Target, a BclA C-terminal domain-containing protein: MPPDNPSTVAVGADVSFPSDGPIGGTNITRTSASSFTLGAIGTYQVLFQVSVSEAGQLILTLNASELAYTVVGRATGTSQIIGMALVTTTTINSVLTVRNPSGNSTALTITANAGGTRAVSAHLVITQIG

Starting design, a 69-residue minibinder: PVRVKFTDVDDISLEEMRRILRAALREAGGDELAIEFDPPSNSPESQAKMQRFMEVATEVIREVVRELQ

This is the structural model for those sequences.
Amino acid sequence: MPPDNPSTVAVGADVSFPSDGPIGGTNITRTSASSFTLGAIGTYQVLFQVSVSEAGQLILTLNASELAYTVVGRATGTSQIIGMALVTTTTINSVLTVRNPSGNSTALTITANAGGTRAVSAHLVITQIG
Amino acid sequence: PVRVKFTDVDDISLEEMRRILRAALREAGGDELAIEFDPPSNSPESQAKMQRFMEVATEVIREVVRELQ
């Protein structure tokens, strides 16, 4: 059964990623479809690409708090939201998610890859760099 | 925190993007920085350039973080 990636991400909800997506290093653990635990205190490079049908924004959260400086978005529908951020943690086992920010007015529809390729509609890469 | 937005990958060279990003990373001290990219056009050239942009951004981050250590 292919990984579940819900067709919509409600305002304030987190994006789900495939269970076998790229996660860099042993210090980073996927703890749910939408959450990733950053084991060590440090600085992490986070890249996300999410294909959506609507105009909208995405933001990173750390320990359920939205990191305002990380917000990225597109004003036009049927596009990719592409962002990269450096995130510094101050506690072990901090939890990172990608969220449809609580201030948005629209749920986001994530396009799934139906063609049988290994490409996915939601892509997340996390690497510890310091 | 420092934010950088690249709004038109077809109108900026990789060299200029690299220079801008290095300055932003040094301003941020290798901490709290975000980069926003507009998606490329559908042309193969624009798609390839976007991928190269993301590779260059990763290389620059690595370089600057090492320099700041």

The site centers on a target strand carrying I82, M84 and L86. The binder's second strand pairs with it through backbone hydrogen bonds from F37, I35 and L33, while its second helix lies across target Q45, L47, Q49, M84 and L86. Nearby, target Y69 meets the binder's N-terminus and second strand.

All complexes here are computed models, so every contact and binding outcome is a prediction rather than a measurement. Each mutant is made from, and compared with, the working design, meaning the best binder so far.

Q: In which direction does R62->Q shift affinity for the target?

A: Neither; affinity is predicted to stay about the same. R62, in the binder's second helix, has no steady target contact, and glutamine only grazes target Q45 and I129. The charge seems to matter little at this fringe position, and the working design keeps R62.

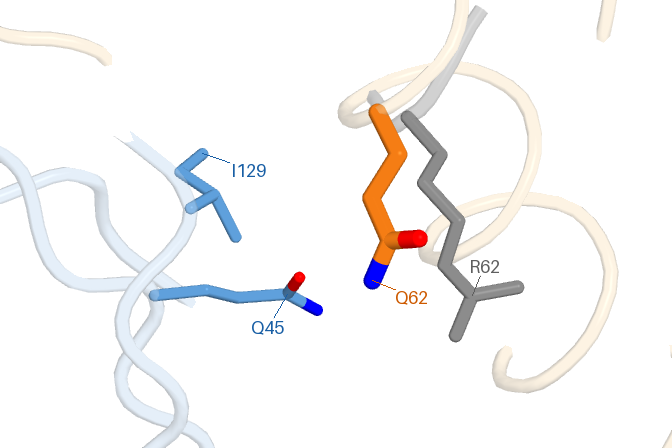
R62->Q beside target Q45 and I129, with the old side chain in gray, the new one in orange and target residues in blue. Dashes in these pictures mark polar contacts in a single prediction; the text counts only contacts that most of the models share.

Q: Is binding impaired by D31->K?

A: Not at all; predicted binding is enhanced. In the loop before the binder's second strand, aspartate hydrogen-bonds to target T88, and lysine holds the same partner through a backbone hydrogen bond. Since the partner is unchanged, the gain may come from replacing a short, negative side chain with a long, positive one. K31 joins the working design.

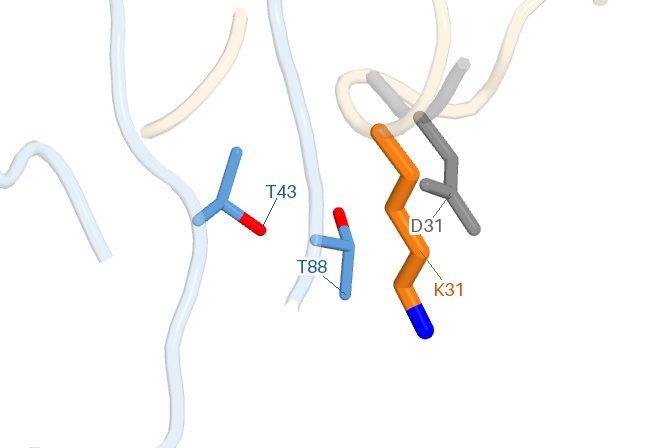
D31->K with target T43 and T88.

Q: How does E36->Q alter the interaction between binder and target?

A: The modeled interaction is enhanced. This second-strand residue still rests against target V72, and now also hydrogen-bonds to the backbone of target G73. An amide can donate a hydrogen bond where a charged carboxylate cannot, which plausibly explains the gain. Q36 is carried forward.

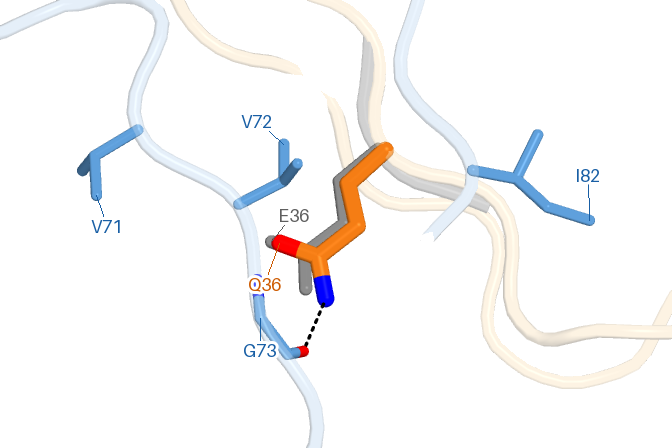
E36->Q among target V71, V72, G73 and I82.

Q: Could P1->S + A34->G + R52->E cost the binder some of its grip?

A: No, the predicted grip tightens. At the N-terminus, serine lies against target Y69 as proline does. In the second strand, glycine gives up alanine's packing against that ring and only brushes target Y69, M84 and A85. Position 52, in the second helix, has no steady contact either way. Elsewhere, binder L33 gains packing with target L86, while binder M54 loses it with target I82. No single mutation can take the credit, and all three enter the working design.

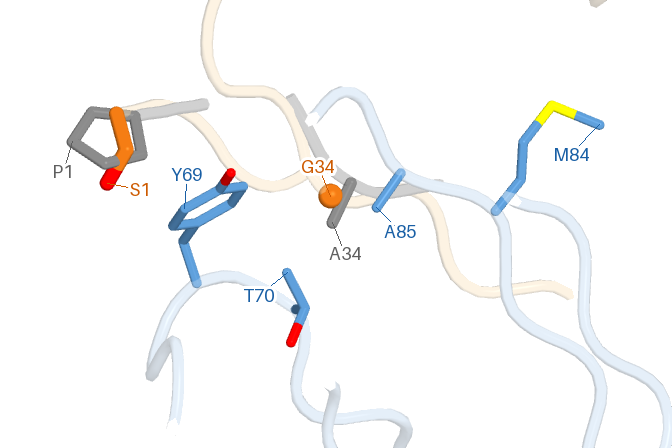
A34->G and P1->S with target Y69, T70, M84 and A85.

Q: Which way does K31->R + F37->A + A57->G move affinity?

A: Downward; predicted affinity drops sharply. Arginine keeps the loop's contacts with target T88. In the second strand, however, alanine loses phenylalanine's packing against target I82 and M84, along with the backbone bond to I82. In the second helix, glycine loses alanine's contact with target M84. Uncovering this hydrophobic patch is the likely cause, though this mutant alone cannot apportion the blame. None of the three is kept.

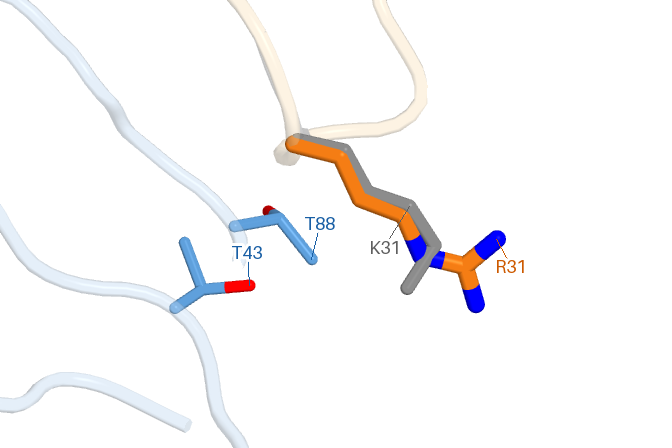
K31->R near target T43 and T88.

Q: Does E32->W impair binding?

A: Yes, predicted binding is severely impaired. Glutamate, at the start of the binder's second strand, leans on target Y69. Tryptophan also reaches target V87 and T88, while binder R3 gains a hydrogen bond to the backbone of target V71 and binder M54 loses contact with target Q49. The added contacts do not help, perhaps because a bulky, largely nonpolar ring suits this spot poorly. E32 stays.

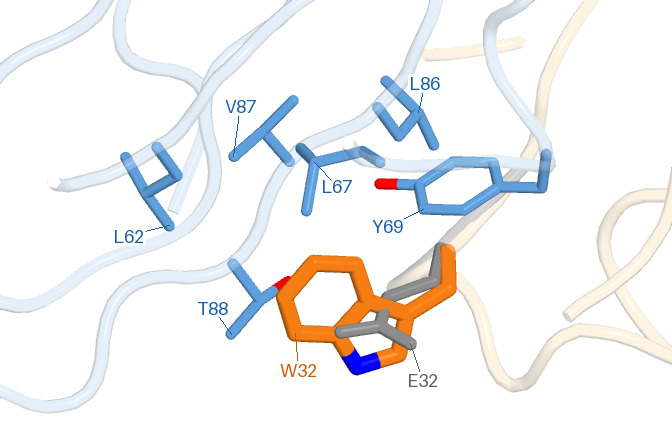
E32->W amid target L62, L67, Y69, L86, V87 and T88.

Q: What does I61->V do to the interaction?

A: The computed interaction is diminished. From the binder's second helix, isoleucine touches both target Q45 and L86. Valine, a carbon smaller, reaches only L86, and binder M54 also loses contact with target Q49. The longer side chain seems to fill this space better, so the working design retains I61.

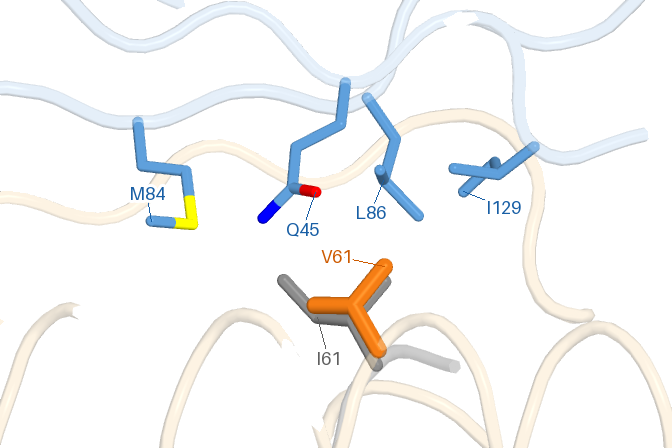
I61->V facing target Q45, M84, L86 and I129.

Q: Could E32->Q loosen the binder's hold?

A: No, the predicted hold stays about as before. Glutamine sits against target Y69 just as glutamate does, and a new hydrogen bond from binder N42 to target R74 brings no clear benefit. The negative charge appears dispensable when size and polarity are preserved. The working design is unchanged.

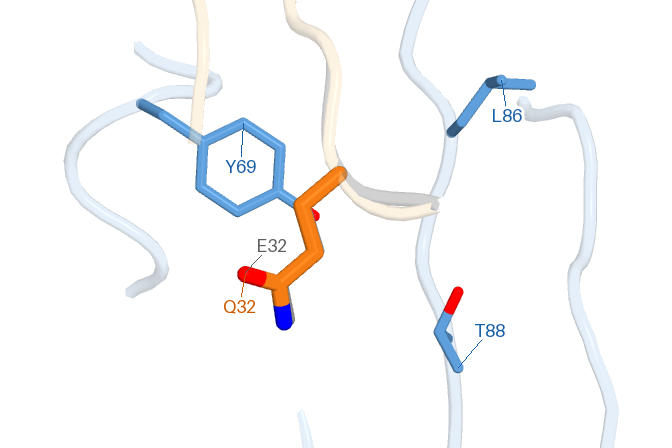
E32->Q alongside target Y69, L86 and T88.

Q: In which direction does E32->I shift affinity?

A: Downward; affinity is expected to fall steeply. The model finds no reliable placement for this mutant on the target, so there are no new contacts to compare with glutamate's contact at target Y69. Together, the variants suggest that binder position 32 prefers a flexible polar side chain to a hydrophobic one. E32 remains.

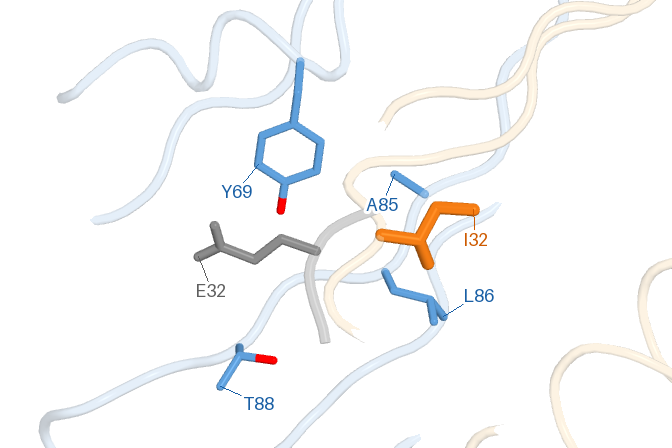
E32->I, overlaid on the earlier design's pose, with target Y69, A85, L86 and T88.

Q: Is binding impaired by K31->V?

A: Yes, it is predicted to be impaired. Valine preserves the loop's backbone hydrogen bond to target T88 but no longer rests against that residue. Binder R3 gains hydrogen bonds to the backbone of target Y69 and V71, without rescuing the mutant. Like aspartate, valine is short and lacks a positive charge, and either feature may be the drawback. K31 is retained.

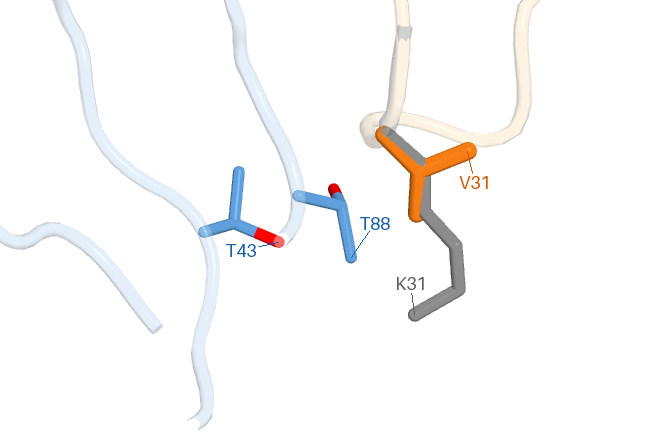
K31->V next to target T43 and T88.

Q: How does S1->I change the interaction with the target?

A: The predicted interaction is greatly diminished. Both residues lie against target Y69 from the binder's N-terminus, and binder R3 even gains a hydrogen bond to that tyrosine's backbone. The contacts do not explain the loss, but placing a hydrophobic side chain beside an aromatic ring is no guarantee of improvement. S1 stays.

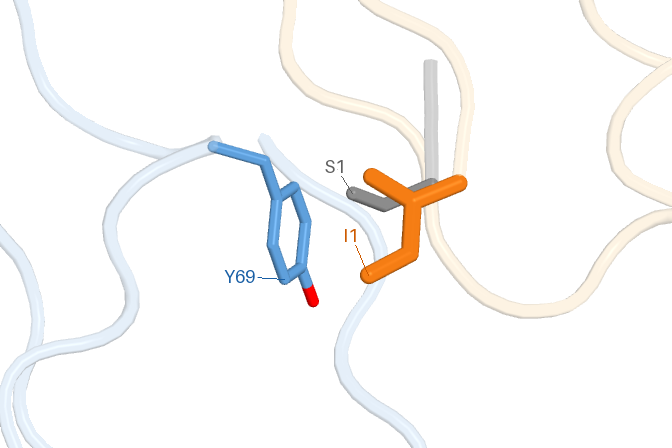
S1->I beside target Y69.

Q: Could L33->I cost the binder some grip?

A: Yes, the modeled grip loosens. Either side chain nestles against target L86, and the backbone bond from the binder's second strand to that residue survives. The contacts leave the result unexplained, although isoleucine branches closer to the backbone and may fit less comfortably. The working design keeps L33.

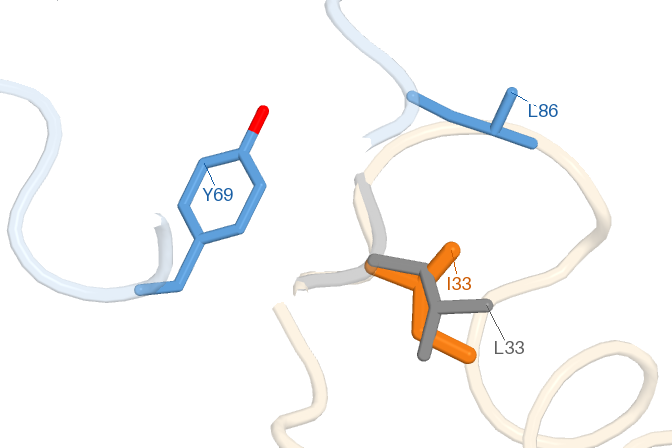
L33->I with target Y69 and L86.

Q: Which way does I35->V shift affinity?

A: Downward; computed affinity drops. In the middle of the binder's second strand, valine keeps both the backbone bond and the side-chain contact with target M84. Binder R3 gains bonds to the backbone of target Y69 and V71, while binder M54 loses touch with target Q49. The smaller side chain may cover the methionine less fully. I35 is kept.

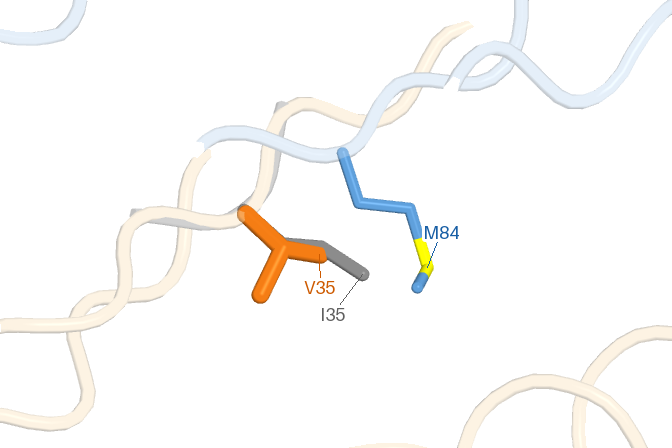
I35->V near target M84.

Q: Does binding suffer with R3->P?

A: Yes, predicted binding suffers. In the binder's first strand, arginine rests against target Y69, which proline only skims. Binder S1 also loses contact with Y69, binder L33 stops packing against target L86, and binder Q36 loses its bond to target G73. Proline lacks a backbone NH and may distort the strand, which could account for these scattered losses. R3 stays.

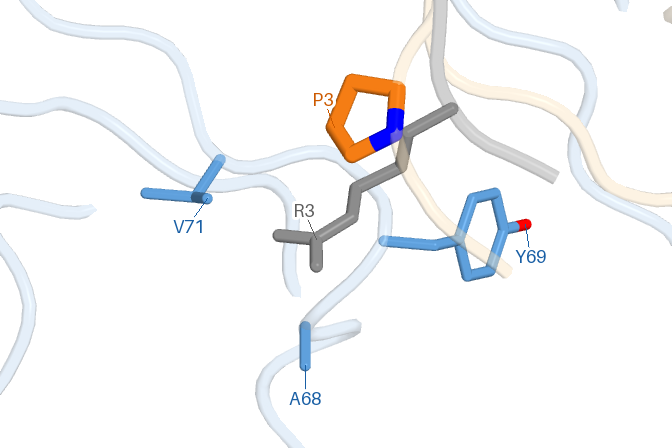
R3->P with target A68, Y69 and V71.

Q: How does I35->Y alter the interaction?

A: The modeled interaction is greatly diminished. Tyrosine maintains isoleucine's contacts with target M84 and adds a hydrogen bond to target Q45, and binder R3 gains bonds to the backbone of target Y69 and V71. Binder A57, however, loses its contact with target M84. The large ring may crowd the neighboring helix, which would make isoleucine a good fit between too small and too large. I35 remains.

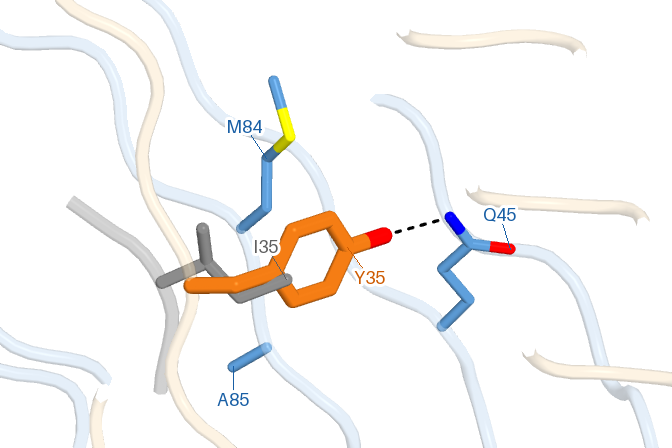
I35->Y among target Q45, M84 and A85.

Q: Could I12->M loosen the binder's grip?

A: No, the predicted grip stays about the same. Neither side chain makes lasting contact with the target from this binder loop, so the exchange probably leaves the interface undisturbed. The working design keeps I12.

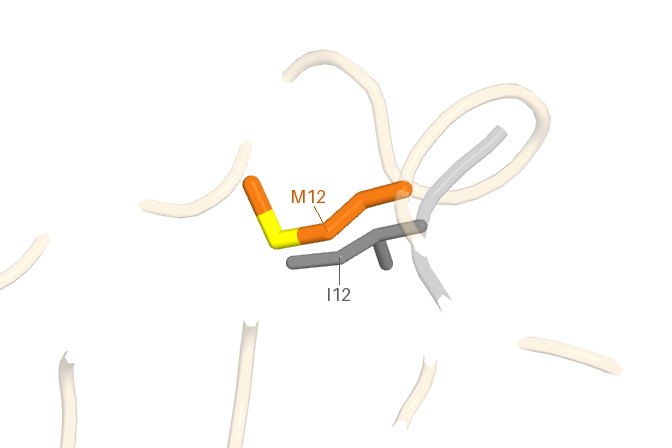
I12->M, with no target residue close enough to be drawn.

Q: In which direction does K31->R alone shift affinity?

A: Neither; predicted affinity is about unchanged. Arginine keeps the loop's backbone hydrogen bond to target T88, though not lysine's packing against it. Valine loses that packing too and fares worse, so length or positive charge seems to matter more. The result also points to F37->A, A57->G or both as the cause of the earlier triple mutant's drop. K31 is retained.

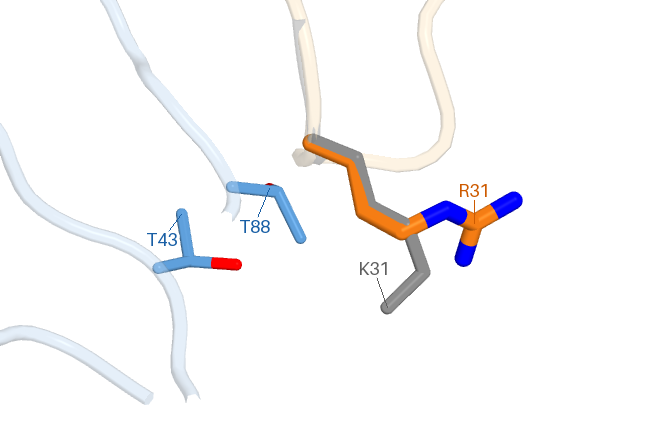
K31->R beside target T43 and T88.

Q: Is binding impaired by L25->I?

A: No, computed binding is essentially preserved. From the binder's first helix, leucine only grazes target L86, and isoleucine makes no lasting contact. So faint a touch appears to contribute little, and L25 stays.

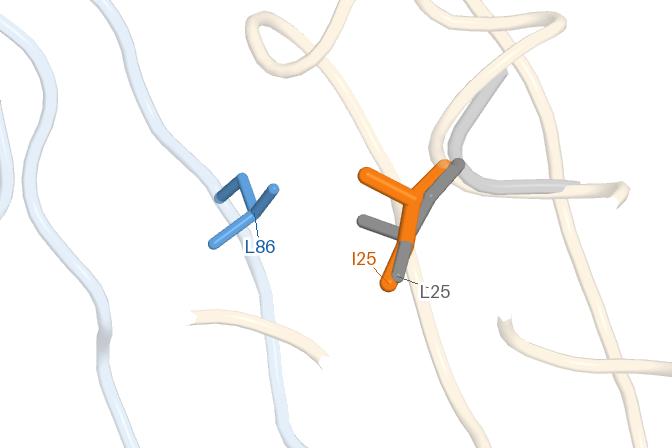
L25->I near target L86.

The best design overall carries P1->S + D31->K + A34->G + E36->Q + R52->E. It is predicted to bind far better than the starting design, and its interface is modeled with confidence.

Final design: SVRVKFTDVDDISLEEMRRILRAALREAGGKELGIQFDPPSNSPESQAKMQEFMEVATEVIREVVRELQ

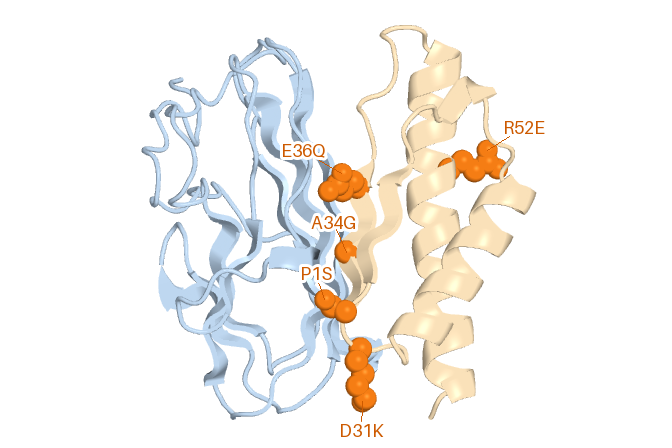
The whole final complex, with the target in pale blue, the binder in pale orange and the side chains that differ from the start as orange spheres.

The predictions favor a binder that pairs a strand with target I82, M84 and L86 and covers them with closely fitted hydrophobic side chains: leucine at 33, isoleucine at 35 and probably a large ring at 37. The binder's second helix completes the cover with M54, A57 and I61, where isoleucine does better than valine. On the same helix, T58 hydrogen-bonds to target Q45 and V65 rests against target I129.

Around that core, the models favor polar binder residues: lysine or arginine at 31 beside target T88, glutamine at 36 to bond with target G73, and serine at 1, arginine at 3 and glutamate or glutamine at 32 against target Y69. They disfavor isoleucine at 1 or 33, proline at 3, aspartate or valine at 31, hydrophobic bulk at 32, shrinking or greatly enlarging 35, and trimming 37 and 57 together.